Substitutions in a nanobody against a SiaC family protein

The starting design was a 124-residue nanobody seated against the strands of its target, a SiaC family regulatory phosphoprotein domain-containing protein from Bacteroidota.

Target: MEPLRIKSAIDTPEVSFDPGTLRFCISGISHPENAKEFYTKLLVWLDEFFEKNQDKQAEPITLDLNFRYINSTSYKYLREVLRKLTVFHKKGFNIQIVWQYQVEDEDLLEEGQILLSLPDIKLNHQFISYE

Starting nanobody: QVQLVESGGGLVQAGGSLKVSCAASGRTISTLNMAWFRQAPGKEREFVSGINWNGRKAYADSVKGRFTISRDNTKNTVSLQMDSLKPEDTAVYYCAATDGDDRVLFLVREYDYWGQGTQVTVSS

This is the structural model for those sequences.
Amino acid sequence: MEPLRIKSAIDTPEVSFDPGTLRFCISGISHPENAKEFYTKLLVWLDEFFEKNQDKQAEPITLDLNFRYINSTSYKYLREVLRKLTVFHKKGFNIQIVWQYQVEDEDLLEEGQILLSLPDIKLNHQFISYE
Amino acid sequence: QVQLVESGGGLVQAGGSLKVSCAASGRTISTLNMAWFRQAPGKEREFVSGINWNGRKAYADSVKGRFTISRDNTKNTVSLQMDSLKPEDTAVYYCAATDGDDRVLFLVREYDYWGQGTQVTVSS
Repeated sequence: MEPLRIKSAIDTPEVSFDPGTLRFCISGISHPENAKEFYTKLLVWLDEFFEKNQDKQAEPITLDLNFRYINSTSYKYLREVLRKLTVFHKKGFNIQIVWQYQVEDEDLLEEGQILLSLPDIKLNHQFISYE
Repeated sequence: QVQLVESGGGLVQAGGSLKVSCAASGRTISTLNMAWFRQAPGKEREFVSGINWNGRKAYADSVKGRFTISRDNTKNTVSLQMDSLKPEDTAVYYCAATDGDDRVLFLVREYDYWGQGTQVTVSS
């Protein structure tokens, strides 16, 4: 299965989902003009990944979220990504979420805390600040 | 190729302070990403703090504001100053190093070199 690689642009984050290393990363600024179109690529890739990899559980799958900024429509679709991961977590996949933020960005930390505490999101997670 | 030796662990009362240090030998740490992980009984090893080769620091939210990572290239050491200690900080603290990807300081499997660990126990 091929990795998902999306090069960052001025309003869209870098995406690197590597099925070999189990490291799935989204980083940068998310303010896409068409958030549905952008994030649907991630959702479709994830569906294929979990369909093809049902028996590969030696290491945790890590979703590394390192936003500098995320707008409200992107946040809505990120919730859909996390809901999908929650479904697979309940099926026995070992999934870990890392929310990175610059230490002075209290709003971004709060957004991650709210999102990962929602009742339809049941995922192990850690918040990591950068200076 | 690189050997890491932790020191400075011990027993301390809640609210107290402790400094753990990691001495590296075999290679200078100036080109390495370094991190502290900890493992409590019955739990997985978790990220505490890291410092990449260019000096950028990262902290798990559970220790932010209480712990400070530092690097001394002349002594070839990385240290973790731990203030306002809580019973939940009780763990074996491990030093780790890699010359790999500095974007994933928090991933255990990215680290090539590990110390033996030093016990930190925080009593109430």

All structures and changes in binding were computed, not measured. Numbering runs sequentially along each chain, without an antibody scheme.

The nanobody's K57, Y59 and D61, in CDR2 and the adjoining framework, paired backbone to backbone with target E131, S129 and F127. In CDR3, F106 lay across target D64, V98, Q100 and I128, and L107 rested on target R23 and T62. Nearby, D101 and R109 formed salt bridges with target R23 and E59, respectively. Each mutant was compared with the parent sequence, meaning the best design up to that point.

With R56Y, Y59V and R103K, predicted engagement stayed about the same. Valine kept the backbone hydrogen bonds to target S129, which need no particular side chain. Position 56 left target Y130, position 103 lost its glancing contacts and both CDR3 salt bridges disappeared, while framework E44 gained a hydrogen bond to target N94.

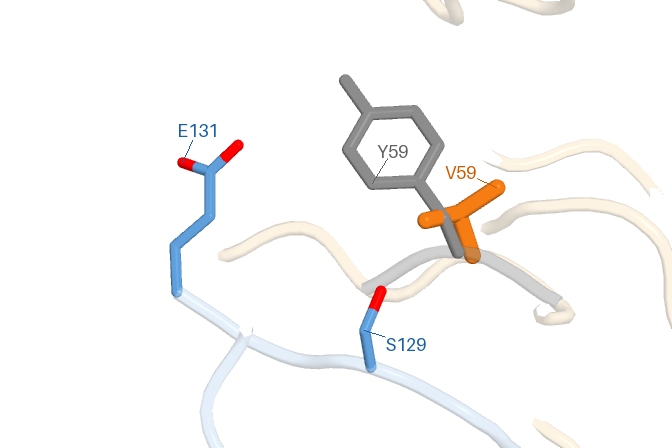
Y59V beside target S129 and E131, with the old side chain gray, the new one orange and target residues blue. In every panel, a dashed line is a polar contact in that particular model; the discussion ignores those that don't recur across predictions.

The upshot of F106Y with R109I was little change in modelled binding. Tyrosine covered much the same surface as phenylalanine and added a hydrogen bond to target D64. Isoleucine gave up arginine's bonds to target T21 and E59, so gain and loss may have cancelled.

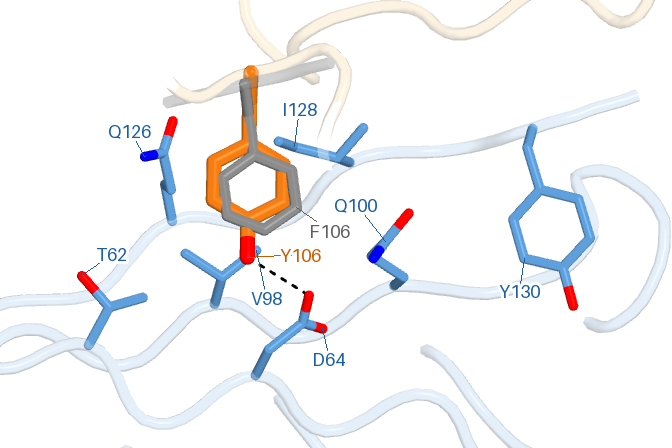
F106Y among target T62, D64, V98 and I128.

For D101S with F106N, the prediction was reduced binding. Serine lost the salt bridge to target R23. Asparagine still touched target I128 but replaced the ring's wider packing with hydrogen bonds to target D64 and Q100, perhaps too little return for taking a polar amide out of water.

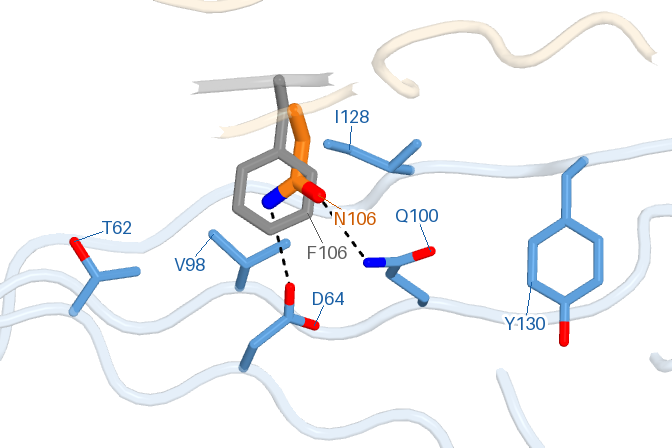
F106N with target D64, Q100 and I128.

Predicted engagement by the mutant carrying R56S and R109Y fell sharply. In the parent sequence, R56 had leaned on target Y130 and R109 had held target T21 and E59. The mutant could not be placed reliably, leaving no new contacts to explain the drop.

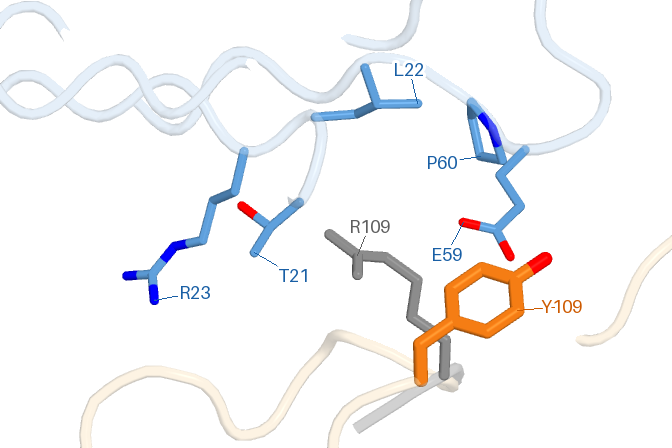
The site of R109Y, near target T21, E59 and P60.

On balance, D101T with F106W left expected binding about where it was. Tryptophan behaved like tyrosine, covering target T62, V98 and I128 and donating a hydrogen bond to target D64. Threonine lost the bridge to target R23, again suggesting that this charge pair was dispensable.

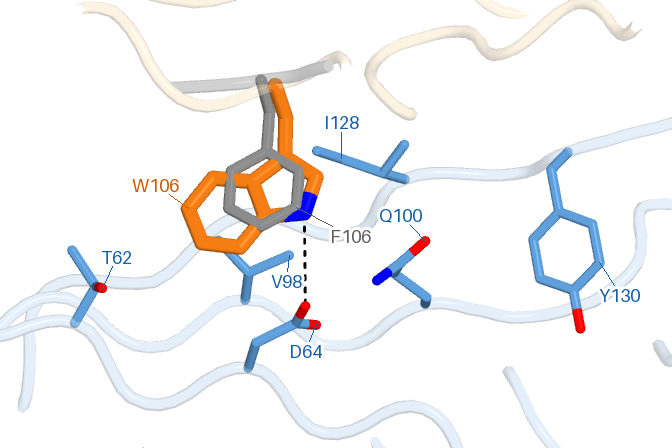
F106W against target T62, D64, V98 and I128.

K57A, D101L and R109N together were predicted to weaken binding. Alanine retained the backbone pairing with target E131 but lost lysine's packing, and leucine found no steady partner. Asparagine kept only a hydrogen bond to target E59. Several modest losses may have added up.

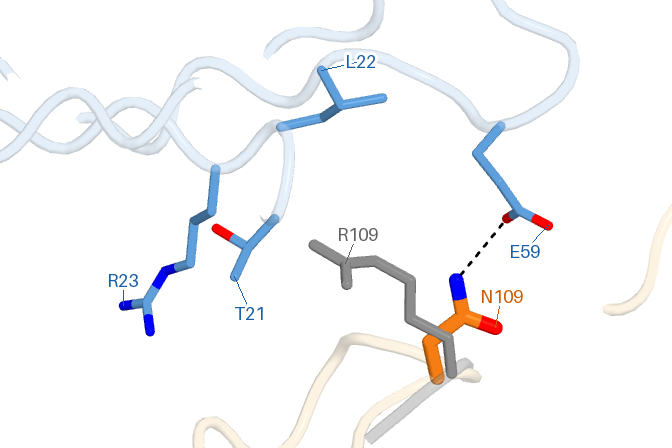
R109N near target T21 and E59.

Modelled engagement held roughly steady with Y59L and V104G. Leucine preserved the backbone bonds to target S129. Glycine left little contact with target R23, which also lost its bridge to nanobody D101, while framework A60 settled against target Q126.

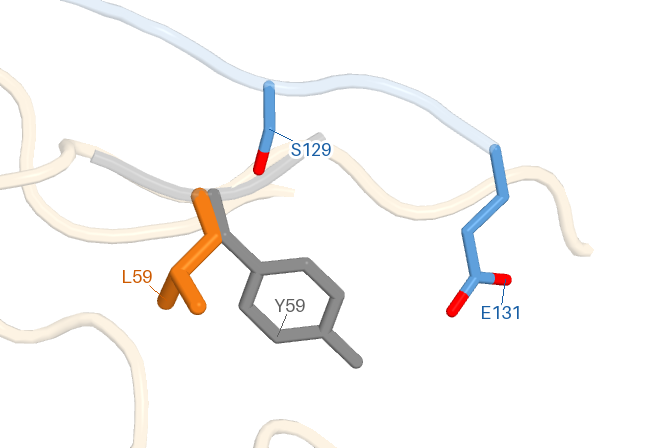
Y59L alongside target S129 and E131.

The net result of F106W, L107Q and R109Y was poorer predicted binding. Tryptophan sat as before, and tyrosine traded arginine's polar bonds for packing against target E59 and P60. Glutamine only grazed target R23 and T62, and nanobody D101 and V104 also let go of that arginine. Losing leucine's nonpolar contact was a plausible cause, though R109Y could have contributed.

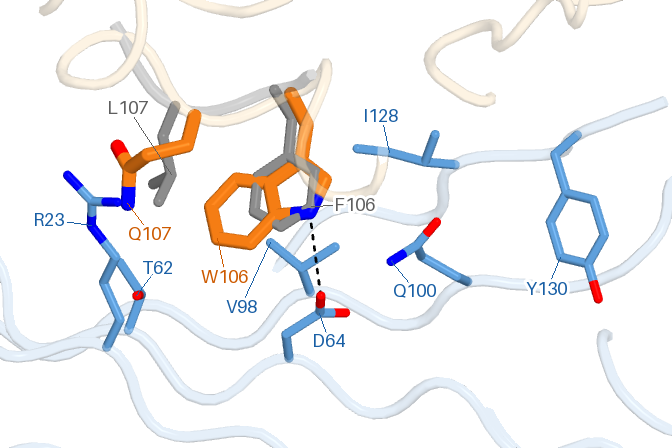
F106W and L107Q with target R23, T62, D64 and I128.

For G55D, K57T and F106V, the prediction was enhanced binding. Aspartate made no lasting contact, and threonine exchanged packing against target E131 for another hydrogen bond. Valine covered only target Q100 and I128, while neighbouring L107 now reached target D64, so removing the ring may have let the loop reseat. Framework E44 and D61 gained contacts with target N94 and Y101, although some contacts with target Y130 and R23 were lost. No substitution could be credited alone, and all three entered the parent sequence.

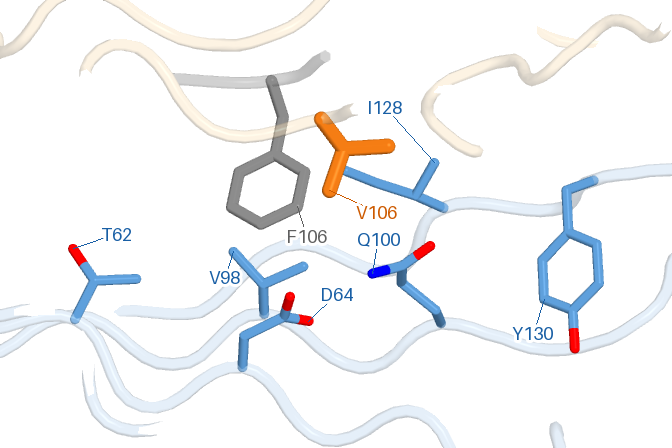
F106V with target D64, Q100 and I128.

Computed engagement strengthened with R56K and T57K. Lysine at 56 lay against target E131, which arginine had only brushed, and the restored K57 packed there too, giving up threonine's extra hydrogen bond. Flexible, positive side chains plausibly suited this acidic end of the target. Both were carried forward.

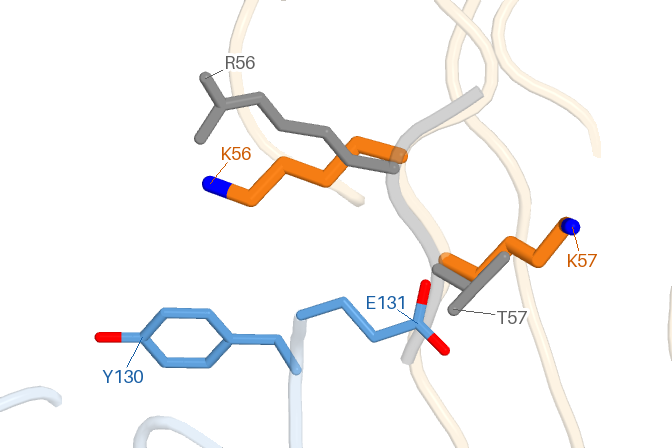
R56K and T57K beside target Y130 and E131.

The verdict on K56P with R103Y was far poorer predicted binding. K56 had rested on target E131 and R103 had skimmed target N66, but no dependable arrangement emerged for the mutant. Proline might have distorted the backbone leading into the paired segment, though its effect could not be separated from tyrosine's.

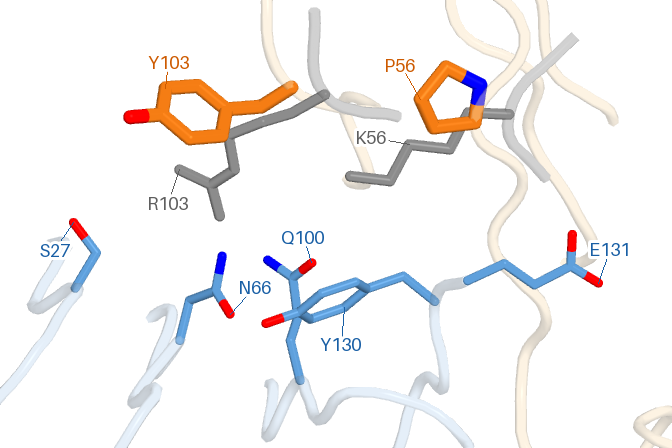
The sites of K56P and R103Y, with target N66 and E131.

D101S with R109G was predicted to improve binding. Position 101 had no steady contact before or after. Glycine gave up arginine's hold on target T21 and made a backbone hydrogen bond to target R23, perhaps helped by its conformational freedom. Nanobody K57 gained a backbone bond to target E131, while K56 loosened there and nanobody E110 lost its bridge to target R23. Both substitutions joined the parent sequence.

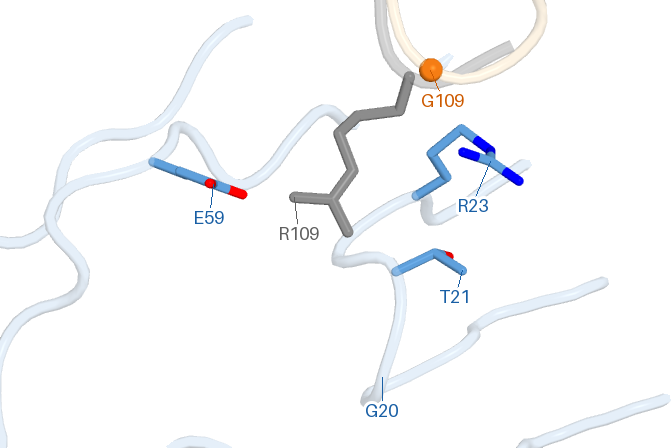
R109G near target T21, R23 and E59.

Expected engagement dropped steeply with K57G, L107Y and G109Q. Glycine kept the backbone bonds to target E131 without the packing, and glutamine lost the backbone bond to target R23. Tyrosine retained leucine's contacts and added a hydrogen bond to target D64. Neither that bond nor the returning salt bridge from nanobody E110 appeared to compensate.

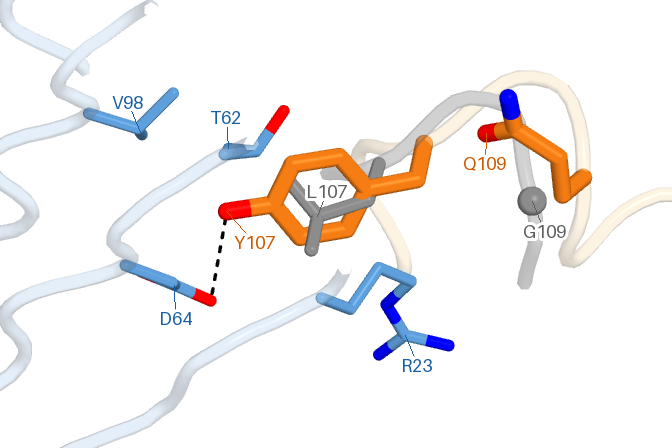
L107Y and G109Q with target R23, T62, D64 and V98.

Taken together, K57N and L107H gave poorer modelled binding. Asparagine preserved lysine's contacts with target E131, whereas histidine lost leucine's packing against target D64 and V98. Nanobody G109 also lost its bond to target R23. This pointed toward the more polar ring at 107, without isolating it.

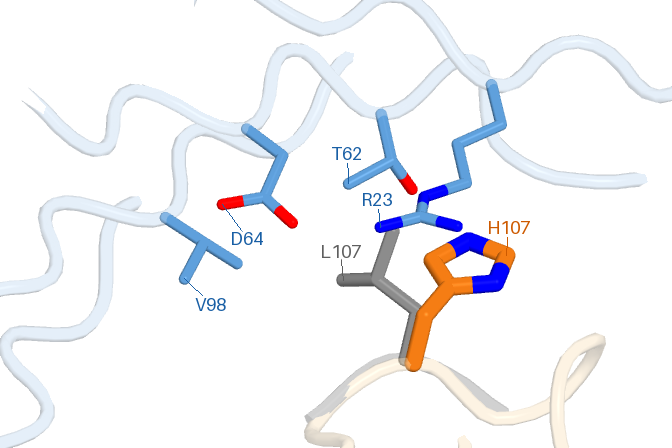
L107H among target R23, T62, D64 and V98.

For A58E, Y59D and G109S, the prediction was greatly reduced binding. The original residues had contacted target Y130, S129 and R23, respectively, but the mutant had no trustworthy placement. Added negative charge near target E131 could have been responsible, as could the loss of glycine's flexibility.

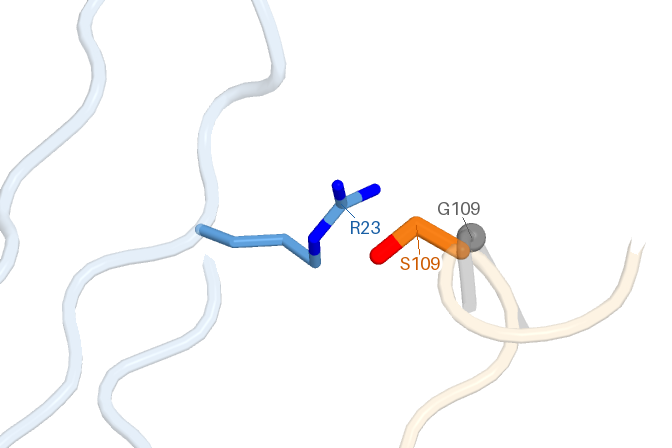
G109S laid onto the earlier design's pose, beside target R23.

Predicted engagement was essentially unchanged with K56H and Y59G. Histidine brushed target E131 as lysine had, and even glycine maintained the backbone bonds to target S129. Nanobody K64 lost contact with target Y101 and S129, and L107 with target T62, at no evident cost. The parent sequence was retained.

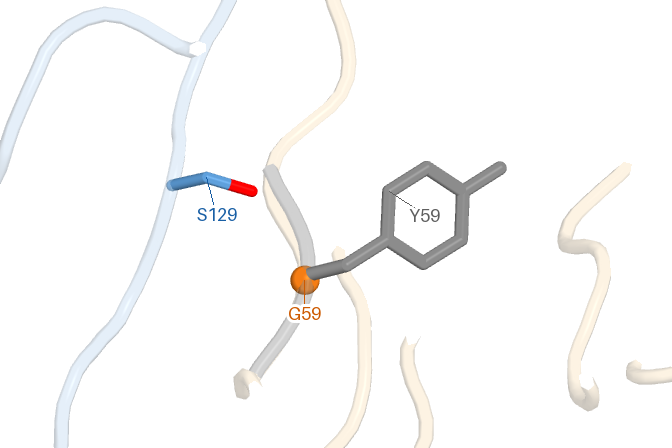
Y59G next to target S129.

The best design overall carried G55D, R56K, D101S, F106V and R109G. It was predicted to bind far better than the start, with a confidently modelled interface.

Final nanobody: QVQLVESGGGLVQAGGSLKVSCAASGRTISTLNMAWFRQAPGKEREFVSGINWNDKKAYADSVKGRFTISRDNTKNTVSLQMDSLKPEDTAVYYCAATDGSDRVLVLVGEYDYWGQGTQVTVSS

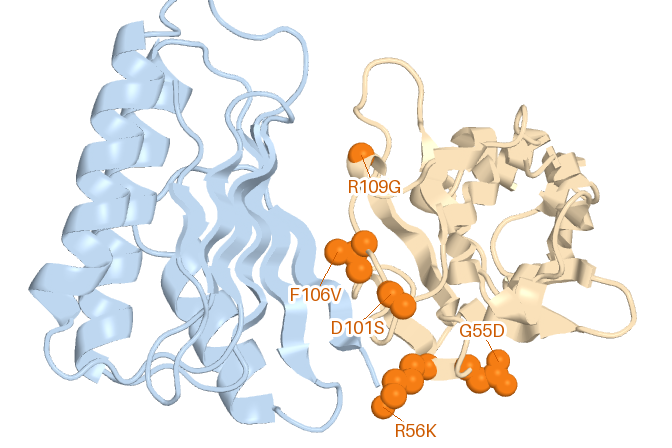
The whole final complex, with the target pale blue, the nanobody pale orange and side chains that differ from the start as orange spheres.

Against this target, the predictions favored backbone pairing from nanobody positions 57, 59 and 61 to target E131, S129 and F127, supported by framework contacts from E44, F47 and D61. Position 59 accepted tyrosine, valine, leucine or glycine, while lysines at 56 and 57 and alanine at 58 suited the target's terminus. In CDR3, the preferred combination was a compact valine at 106 against target Q100 and I128, a nonpolar leucine at 107 across target R23, T62, D64 and V98, and a glycine at 109 offering its backbone to target R23. Aromatics at 106 were tolerated, and the original CDR3 salt bridges were unnecessary. The changes to avoid, each seen only alongside others, were proline or serine at 56, alanine or glycine at 57, acidic residues at 58 and 59, asparagine at 106, polar or aromatic replacements at 107, and tyrosine, glutamine, asparagine or serine at 109.